The target is a bacterial pyridoxamine 5'-phosphate oxidase N-terminal domain-containing protein.

Target sequence: MHVGIKLCAWLYFHGFIREDKLTKAFTLSQVLRDLFGSQRSAVLATAESGRPYLSLMAFAASDDLKYLVVVTPKASRKYRNLVADPRVALLVDNRTNNPEDVKQAIAVTVMGVAEECSPAEAEYFLGLYRDRHPHLVEFANSLENVLIKVRVDRYYLVSRFQDVREYSPGP

Starting minibinder sequence: SVLARLKRVFDENPGFAADIEAVMDSPGGTPDDVMRAIRRALRTIDSPRQRATLRALHDAIFFLTMNEFLDQ

A model of the two together, with the target as the first chain:
């Protein structure tokens, strides 16, 4: 029994994964990495006493997909909101505002928790942002602004065509 | 197929395969240990096809072990 089969069995029998979802997870990986590679902006959702607030943010993702990073002015509503309630969401999509978006557009919702970087990790996450957005280096370095690390709890693929990518359904 | 792509990566990279088996044989082995082994392999494996397969495997393990991703 080769190592790939052993690994799948090991993950399943120790309760780390539910049944045969490996192919779906592989597809999601490709979709997410393609989307994050092509898109530079996300919609950040924060809350003020349960009331949602949306902001357009330049973002970067860590290579292991565990974190997203954004930079915001300290004197902003979104910063006050995420300090008071660190639960956030981000939406990243590839819509081009044309009629075919209904059939072709892909979006991913990211659910996560906003965290401050420890001193030990701050240069790494700031590096991710500056590498992705070299035009924003002064903004990212300004003392008036803060780097926000979002620890990802969950990714949702939001697409009418998700089943087509996994199984090519005809109906 | 996904399993065929994985088999090829393991067959062509026996050191990596041994690292993965060592994690699975360890009493305290976790999916995070597997993902770390994949990231180590990505530092040395140059084939674009193999790298794509390894990244997809890493991400698949991450998504599947998040539980919240797949549970209501």
């Amino acid at each position: 029994m080769h190592v790939g089969i052993k690994l799948c069995a090991w993950l399943y029998f120790h309760g780390f994964i539910r049944e045969d979802k490996l192919t779906k997870a592989f597809t999601l990986s490709q979709v997410l990495r393609d989307l994050f590679g092509s898109q530079r902006s996300a919609v950040l959702a924060t809350a003020e006493s349960g009331r949602p607030y949306l902001s357009l943010m330049a973002f970067a993702a860590s290579d292991d997909l565990k974190y997203l990073v954004v930079v915001t002015p300290k004197a902003s509503r979104k910063y006050r909101n995420l300090v008071a309630d660190p639960r956030v969401a981000l939406l990243v999509d590839n819509r081009t505002n044309n009629p075919e978006d209904v059939k072709q557009a892909i979006a991913v919702t990211v659910m996560g928790v906003a965290e401050e970087c420890s001193p030990a990790e701050a240069e790494y996450f700031l590096g991710l942002y500056r590498d992705r957005h070299p035009h924003l280096v002064e903004f990212a370095n300004s003392l008036e602004n803060v780097l926000i690390k979002v620890r990802v709890d969950r990714y949702y693929l939001v697409s009418r065509f998700q089943d087509v990518r996994e199984y090519s359904p005809g109906p | 197929s996904v399993l065929a792509r994985l088999k090829r990566v393991f067959d062509e990279n026996p050191g990596f395969a041994a690292d993965i088996e060592a994690v699975m044989d360890s009493p305290g082995g976790t999916p995070d240990d597997v993902m770390r082994a994949i990231r180590r392999a990505l530092r040395t494996i140059d084939s674009p096809r193999q790298r794509a397969t390894l990244r997809a495997l890493h991400d698949a393990i991450f998504f599947l072990t998040m539980n919240e991703f797949l549970d209501q």

All structures and outcomes here are model predictions, and experiments might show otherwise.

## Design 1

The starting binder receives V to A at position 34 and F to N at position 63. V34 rests against target L7 and W10, and F63 against target L28, S29, L32, L65 and Y155. The interaction is predicted to suffer greatly, so the starting sequence remains the working design. No reliable pose emerges. Both substitutions remove hydrophobic bulk, and either could be responsible.

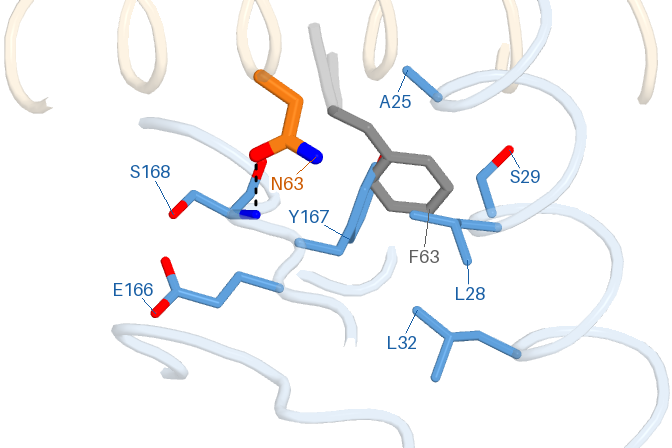
F to N at position 63 near target L28, S29 and L32, with the old side chain gray, the new one orange and target residues blue. These views use one predicted model apiece and draw its polar contacts as dashes; the description keeps to bonds found in a majority of the models.

## Design 2

The substitutions are V to Y at position 2, P to Y at 31 and F to S at 63. V2 contacts target L22, T23 and F26, P31 meets target L11 and F16, and F63 occupies the patch around target L28. Following these changes, the binder is expected to bind far less tightly, and its placement is uncertain. Serine probably underfills the patch, although the tyrosines may also crowd their sites.

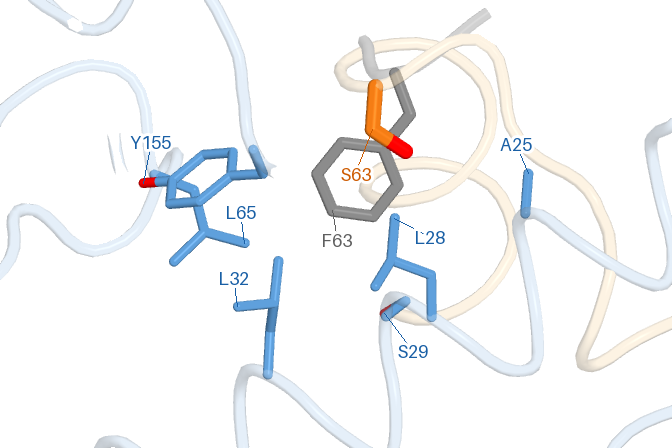
F to S at position 63, overlaid on the earlier pose beside target L28, L32 and Y155.

## Design 3

This design combines G to S at position 29, L to F at 64 and E to D at 68. L64 sits against target I17, K21, L22 and A25. In the binder's loops, G29 grazes target W10 and F16, and E68 grazes target R154. The predicted effect is a tighter hold, and this becomes the working design.

F64 keeps the leucine's partners and adds target F16, while S29 remains peripheral and D68 has no lasting contact. Elsewhere, binder D11 gains a hydrogen bond to target H2. Broader packing may help, but no substitution is isolated.

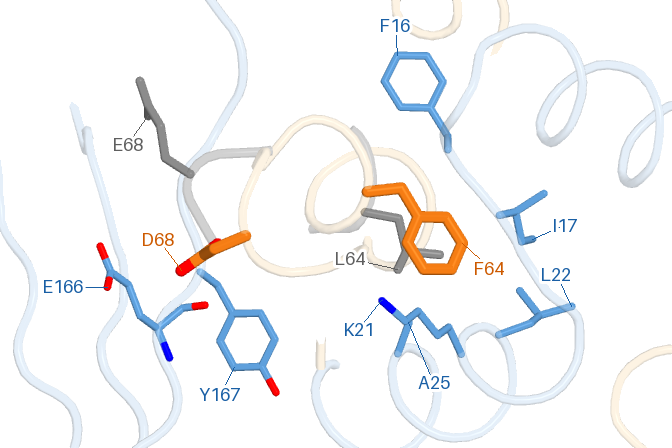
L to F at position 64 and E to D at 68, with target F16, I17, K21 and L22.

## Design 4

Here D to K at position 32 accompanies F to Q at 63. D32 forms a salt bridge with target K66, and F63 lies among target leucines. The prediction is greatly reduced binding, without a dependable pose. Plausible causes are repulsion between the two lysines and a polar amide in a hydrophobic site.

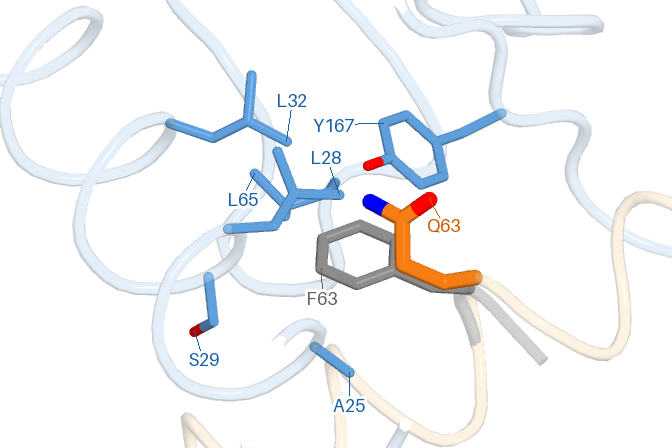
F to Q at position 63, overlaid on the earlier pose near target L28, L32 and L65.

## Design 5

The binder takes T to D at position 30 and D to V at 59. T30 only brushes target W10, whereas D59, on helix 4, makes a hydrogen bond to target S29 and a salt bridge to target R33. The modelled interaction suffers severely, and no pose can be trusted. Valine can form neither polar bond, a likely cost, though the new charge at position 30 may contribute.

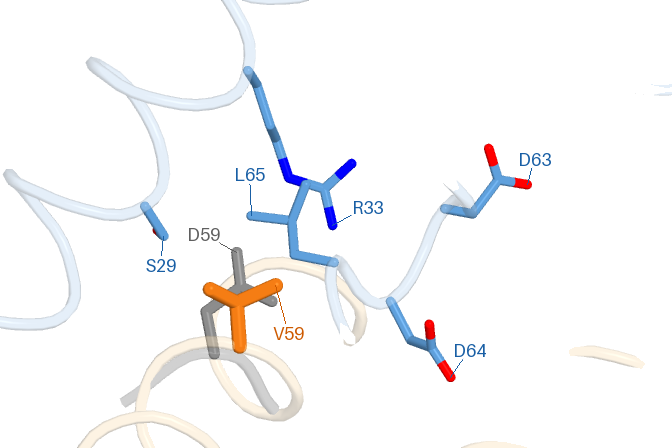
D to V at position 59, with target S29 and R33.

## Design 6

The substitutions are L to Y at position 6 and Q to H at 72. L6 lightly touches target L22 and F26, and Q72 skims target K24. With these changes, the binder is expected to bind much less tightly. Its position is unresolved, and such slight original contacts do not explain the loss.

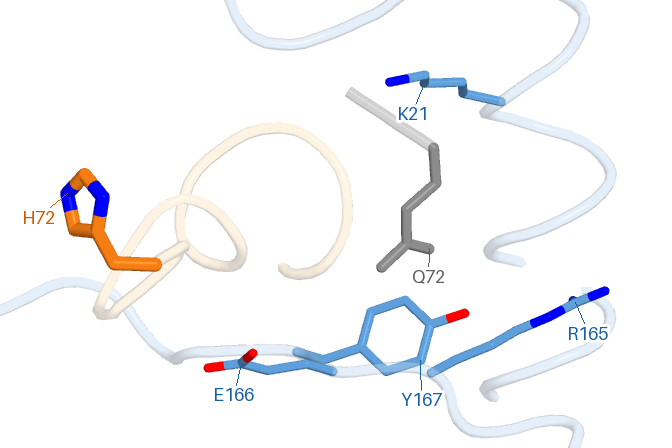
Q to H at position 72, overlaid on the earlier pose near target K21, R165, E166 and Y167.

## Design 7

This design carries F to L at position 10, F to K at 62 and T to D at 65. F10 covers target H2, V3 and G4, F62 lies against target L65 and K66, and T65 grazes target F16, P169 and G170. The computed hold is looser. The binder shifts, its L10 loses target G4, and its K62 and D65 find no steady partners. Lost aromatic packing may be the cause.

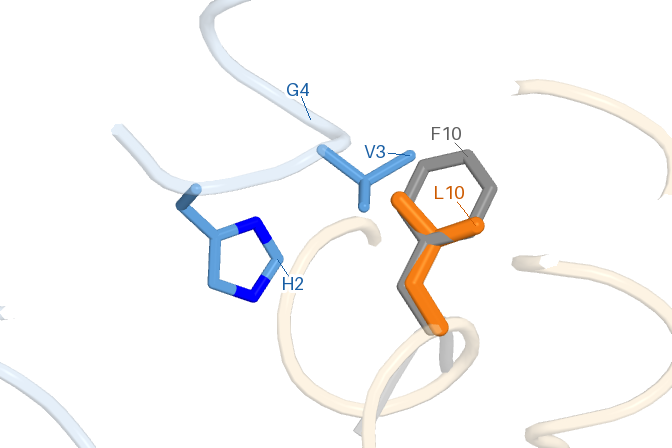
F to L at position 10 near target H2, V3 and G4, with the old binder overlaid on the new pose.

## Design 8

A to W at position 17 joins F to L at 63 and F to Q at 64. A17 scarcely reaches target V3, while F63 and F64 cover the patches around target L28 and L22, respectively. The prediction is reduced binding, with no well-defined pose. Removing neighbouring rings probably weakens the packing of helix 4, although the bulky tryptophan could also interfere.

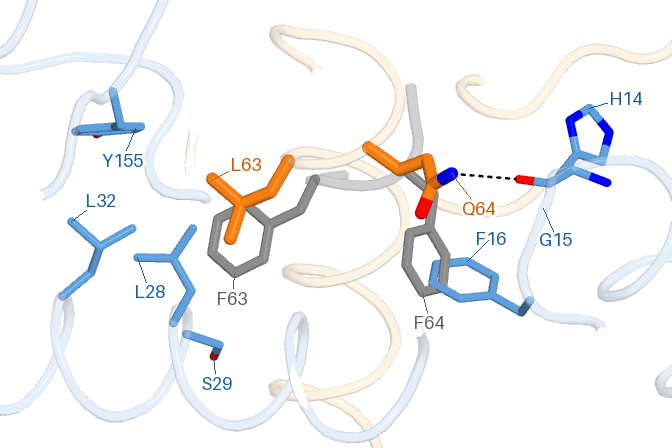
F to L at position 63 and F to Q at 64, with target F16, L28, L32 and Y155.

## Design 9

The substitutions are D to E at position 11, F to N at 63 and F to G at 64. D11 bonds to target H2, and the two phenylalanines flank target A25. The interaction is predicted to suffer. None of the new residues keeps a steady contact, and the binder shifts, bringing its I61 and M66 against target F16. This suggests that positions 63 and 64 help to seat it.

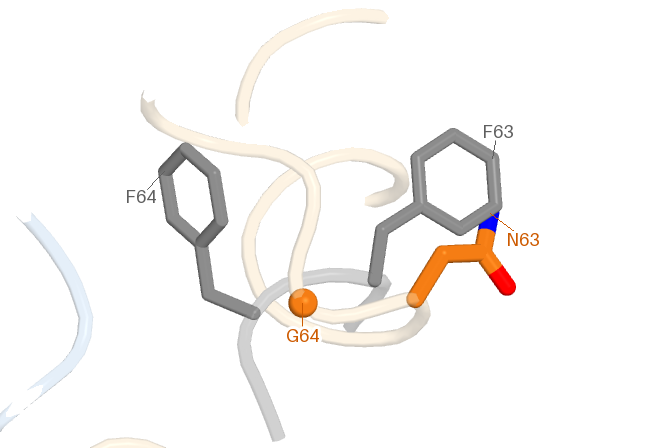
F to N at position 63 and F to G at 64, with the old binder overlaid on the new pose and no target residue close enough to draw.

## Design 10

The binder receives I to D at position 20, F to W at 62 and D to R at 68. I20 contacts target L7, F62 meets target L65 and K66, and D68 has no stable partner. Following these substitutions, it is expected to bind far less tightly and cannot be placed reliably. A carboxylate against leucine is probably costly, but the other changes cannot be excluded.

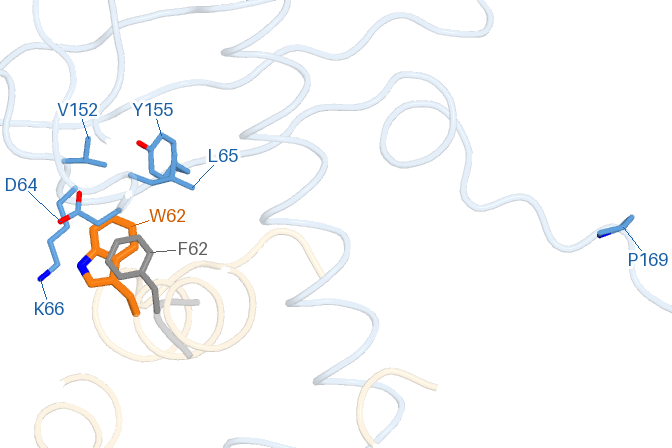
F to W at position 62, with target L65, K66 and V152.

## Design 11

This design combines M to R at position 35, F back to L at 64 and N to D at 67. Neither M35 nor N67 steadily touches the target, while F64 contacts target F16, I17, K21, L22 and A25. The predicted hold is much tighter, and this becomes the working design.

R35, on helix 3, lies against target D64 and hydrogen-bonds to its backbone, despite the like charge of target K66 nearby. D67 forms a salt bridge with target K21 and a backbone hydrogen bond with target S168. L64 retains the ring's partners except target F16. The new polar contacts plausibly supply the gain, though their separate contributions are unknown.

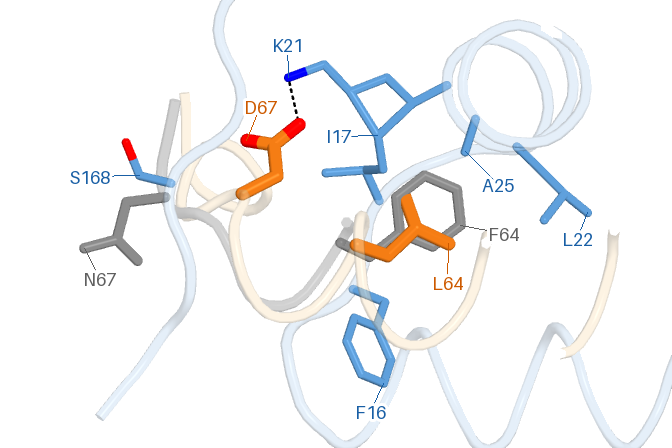
F to L at position 64 and N to D at 67, with target F16, K21, L22 and S168.

## Design 12

A to R at position 56 accompanies F to N at 63 and L to G at 64. Along helix 4, A56 touches target F26, F63 fills the site around target L28, and L64 covers target I17, K21, L22 and A25. The prediction is sharply reduced binding, with no credible pose. As in design 9, stripping two adjacent hydrophobic side chains is a likely cause.

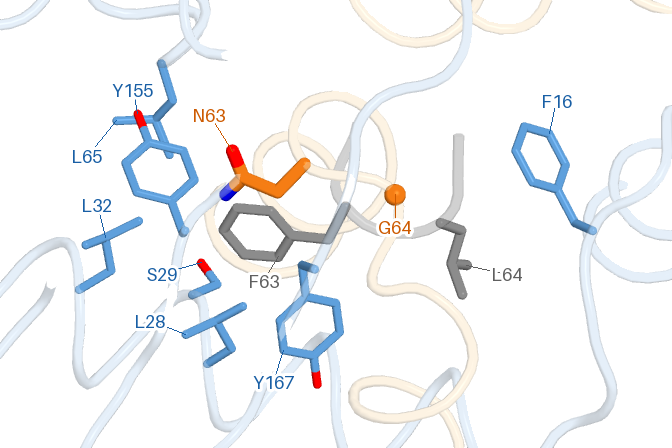
F to N at position 63 and L to G at 64, overlaid on the earlier pose near target F16, L28 and L32.

## Design 13

The substitutions are K to M at position 7, R to K at 35 and F to R at 62. K7 contacts target H2, R35 bonds to target D64, and F62 rests on target L65 and K66. The computed interaction suffers greatly, and the pose is uncertain. Arginine at position 62 may repel target K66, and lysine at 35 may not reproduce the backbone bond.

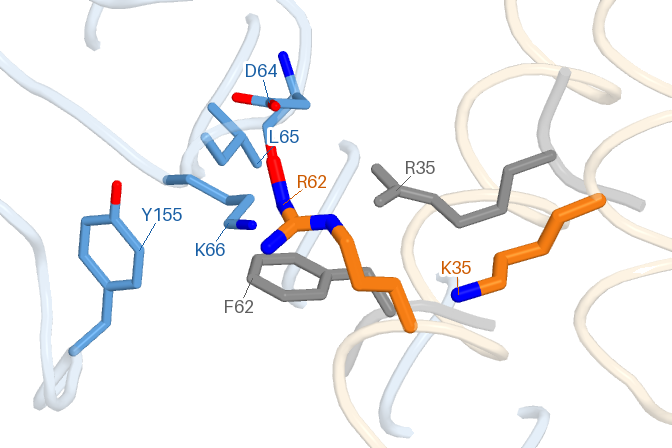
F to R at position 62 and R to K at 35, with target D64, L65 and K66.

## Design 14

A to R at position 56 is paired with F to L at 63. A56 touches target F26, and F63 contacts target A25, L28, S29, L32, L65 and Y155. After these changes, the binder is expected to bind less tightly. R56 keeps target F26 and adds a hydrogen bond to target Q30, but binder L57 loses target F26, and L63 no longer reaches target L65. Leucine may underfill the site, or arginine may disturb neighbouring packing.

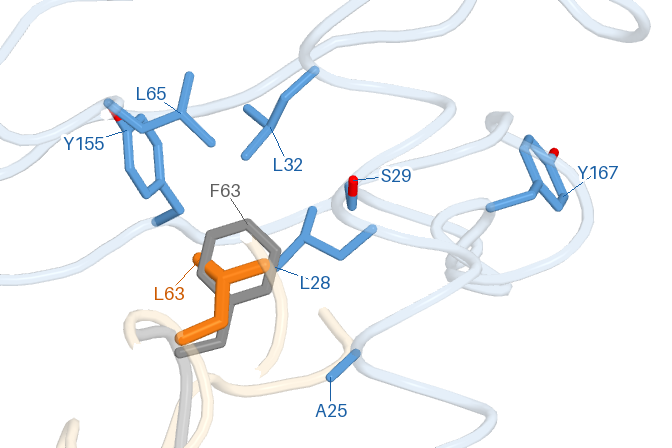
F to L at position 63, with target L28, L32, L65 and Y155.

## Design 15

This design carries F to L at position 10, A to E at 17 and F to Y at 62. F10 contacts target V3 and G4, A17 meets target V3, and F62 lies on target L65 and K66. The modelled hold is far looser. L10 loses target G4, E17 stays against target V3, and Y62 keeps its packing while bonding to the backbone of target V152. These modest differences hardly explain so large a loss, though a charge beside valine may be unfavourable.

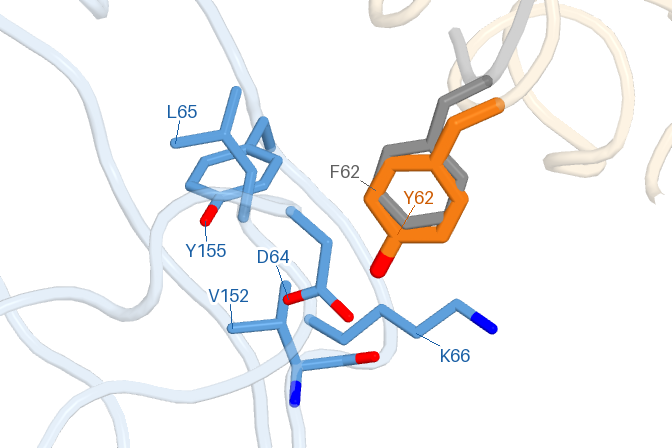
F to Y at position 62, with target L65, K66 and V152.

## Design 16

The binder takes S back to G at position 29 and H to Y at 58. S29 brushes target W10, and H58 rests against target D64. The prediction is enhanced binding, and this becomes the working design. Y58 keeps the same partner, G29 lightly touches target W10 and F16, and binder L3 gains contact with target I5. A larger ring or a more flexible loop may improve the fit, but the contacts leave this open.

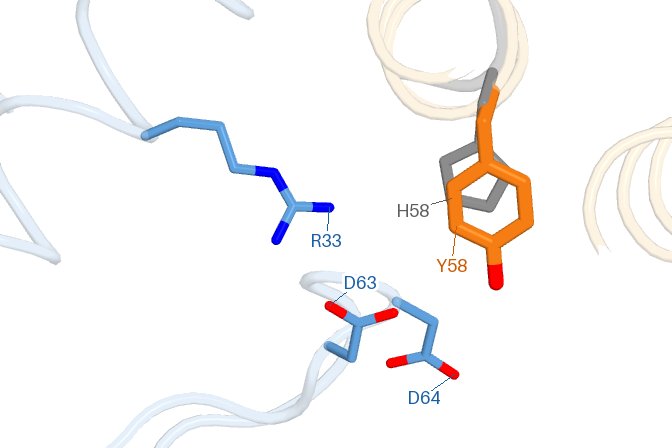
H to Y at position 58, with target R33, D63 and D64.

## Design 17

E to Q at position 21 joins A to R at 56 and F to L at 63. E21 touches target V3 and forms a salt bridge with target K6, A56 meets target F26, and F63 fills its leucine-rich site. The interaction is predicted to suffer. Q21 has no lasting contact, and L63 loses target A25 and L65, although R56 again bonds to target Q30. That bond apparently cannot offset the lost packing and charge pairing.

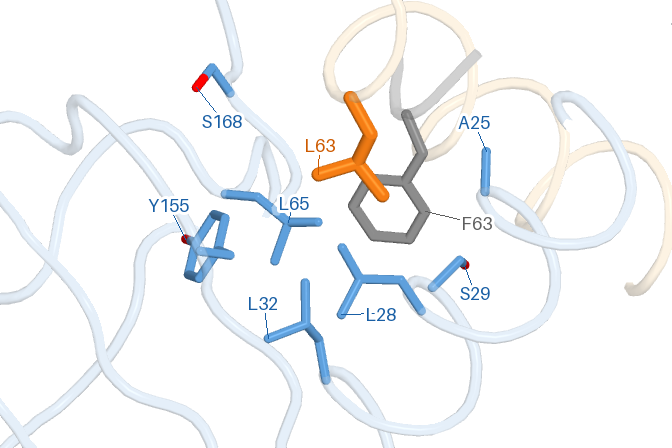
F to L at position 63, with target A25, L28, L32 and L65.

## The resulting binder

Design 16 is the best overall, with far better predicted binding than the start and a confidently modelled interface. It retains M to R at position 35, H to Y at 58, N to D at 67 and E to D at 68.

Final sequence: SVLARLKRVFDENPGFAADIEAVMDSPGGTPDDVRRAIRRALRTIDSPRQRATLRALYDAIFFLTMDDFLDQ

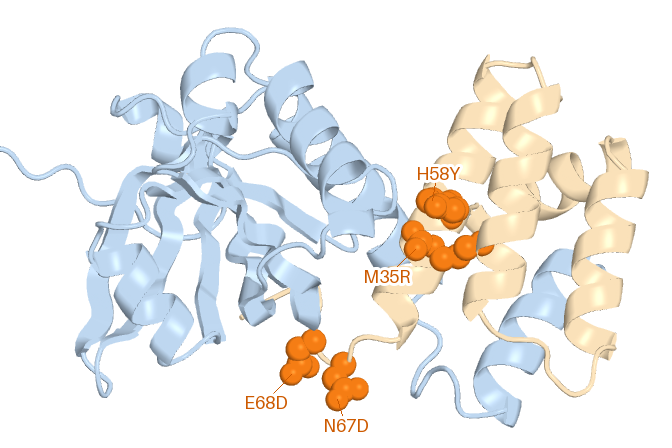
The final complex, with the target pale blue, the binder pale orange and side chains that differ from the start as orange spheres.

The predictions favour a hydrophobic centre on binder helix 4: phenylalanine at 63 among target L28, L32, L65 and Y155, phenylalanine at 62 against target L65 and K66, and leucine or phenylalanine at 64 beside target I17 and L22. Binder F10, I20, M24 and V34 extend this packing over the target's V3 to W10 stretch, and the small A56 sits against target F26.

Around this centre, they favour complementary polar groups. Binder E21, D32 and D59 pair with target K6, K66 and R33, respectively, while binder R35 and Y58 engage target D64. An acid also appears to suit position 67, although its partner varies, being target K21 in design 11 and target R154 in the final model.

The predictions disfavour designs that put smaller or polar residues at 63, glycine or glutamine at 64, positive charge at 32 or 62, or acids against target V3 and L7 at 17 and 20. Because every substitution arrives with others, these preferences remain inferences, most consistent at positions 62 and 63, where every design that replaces the phenylalanine is predicted to bind worse.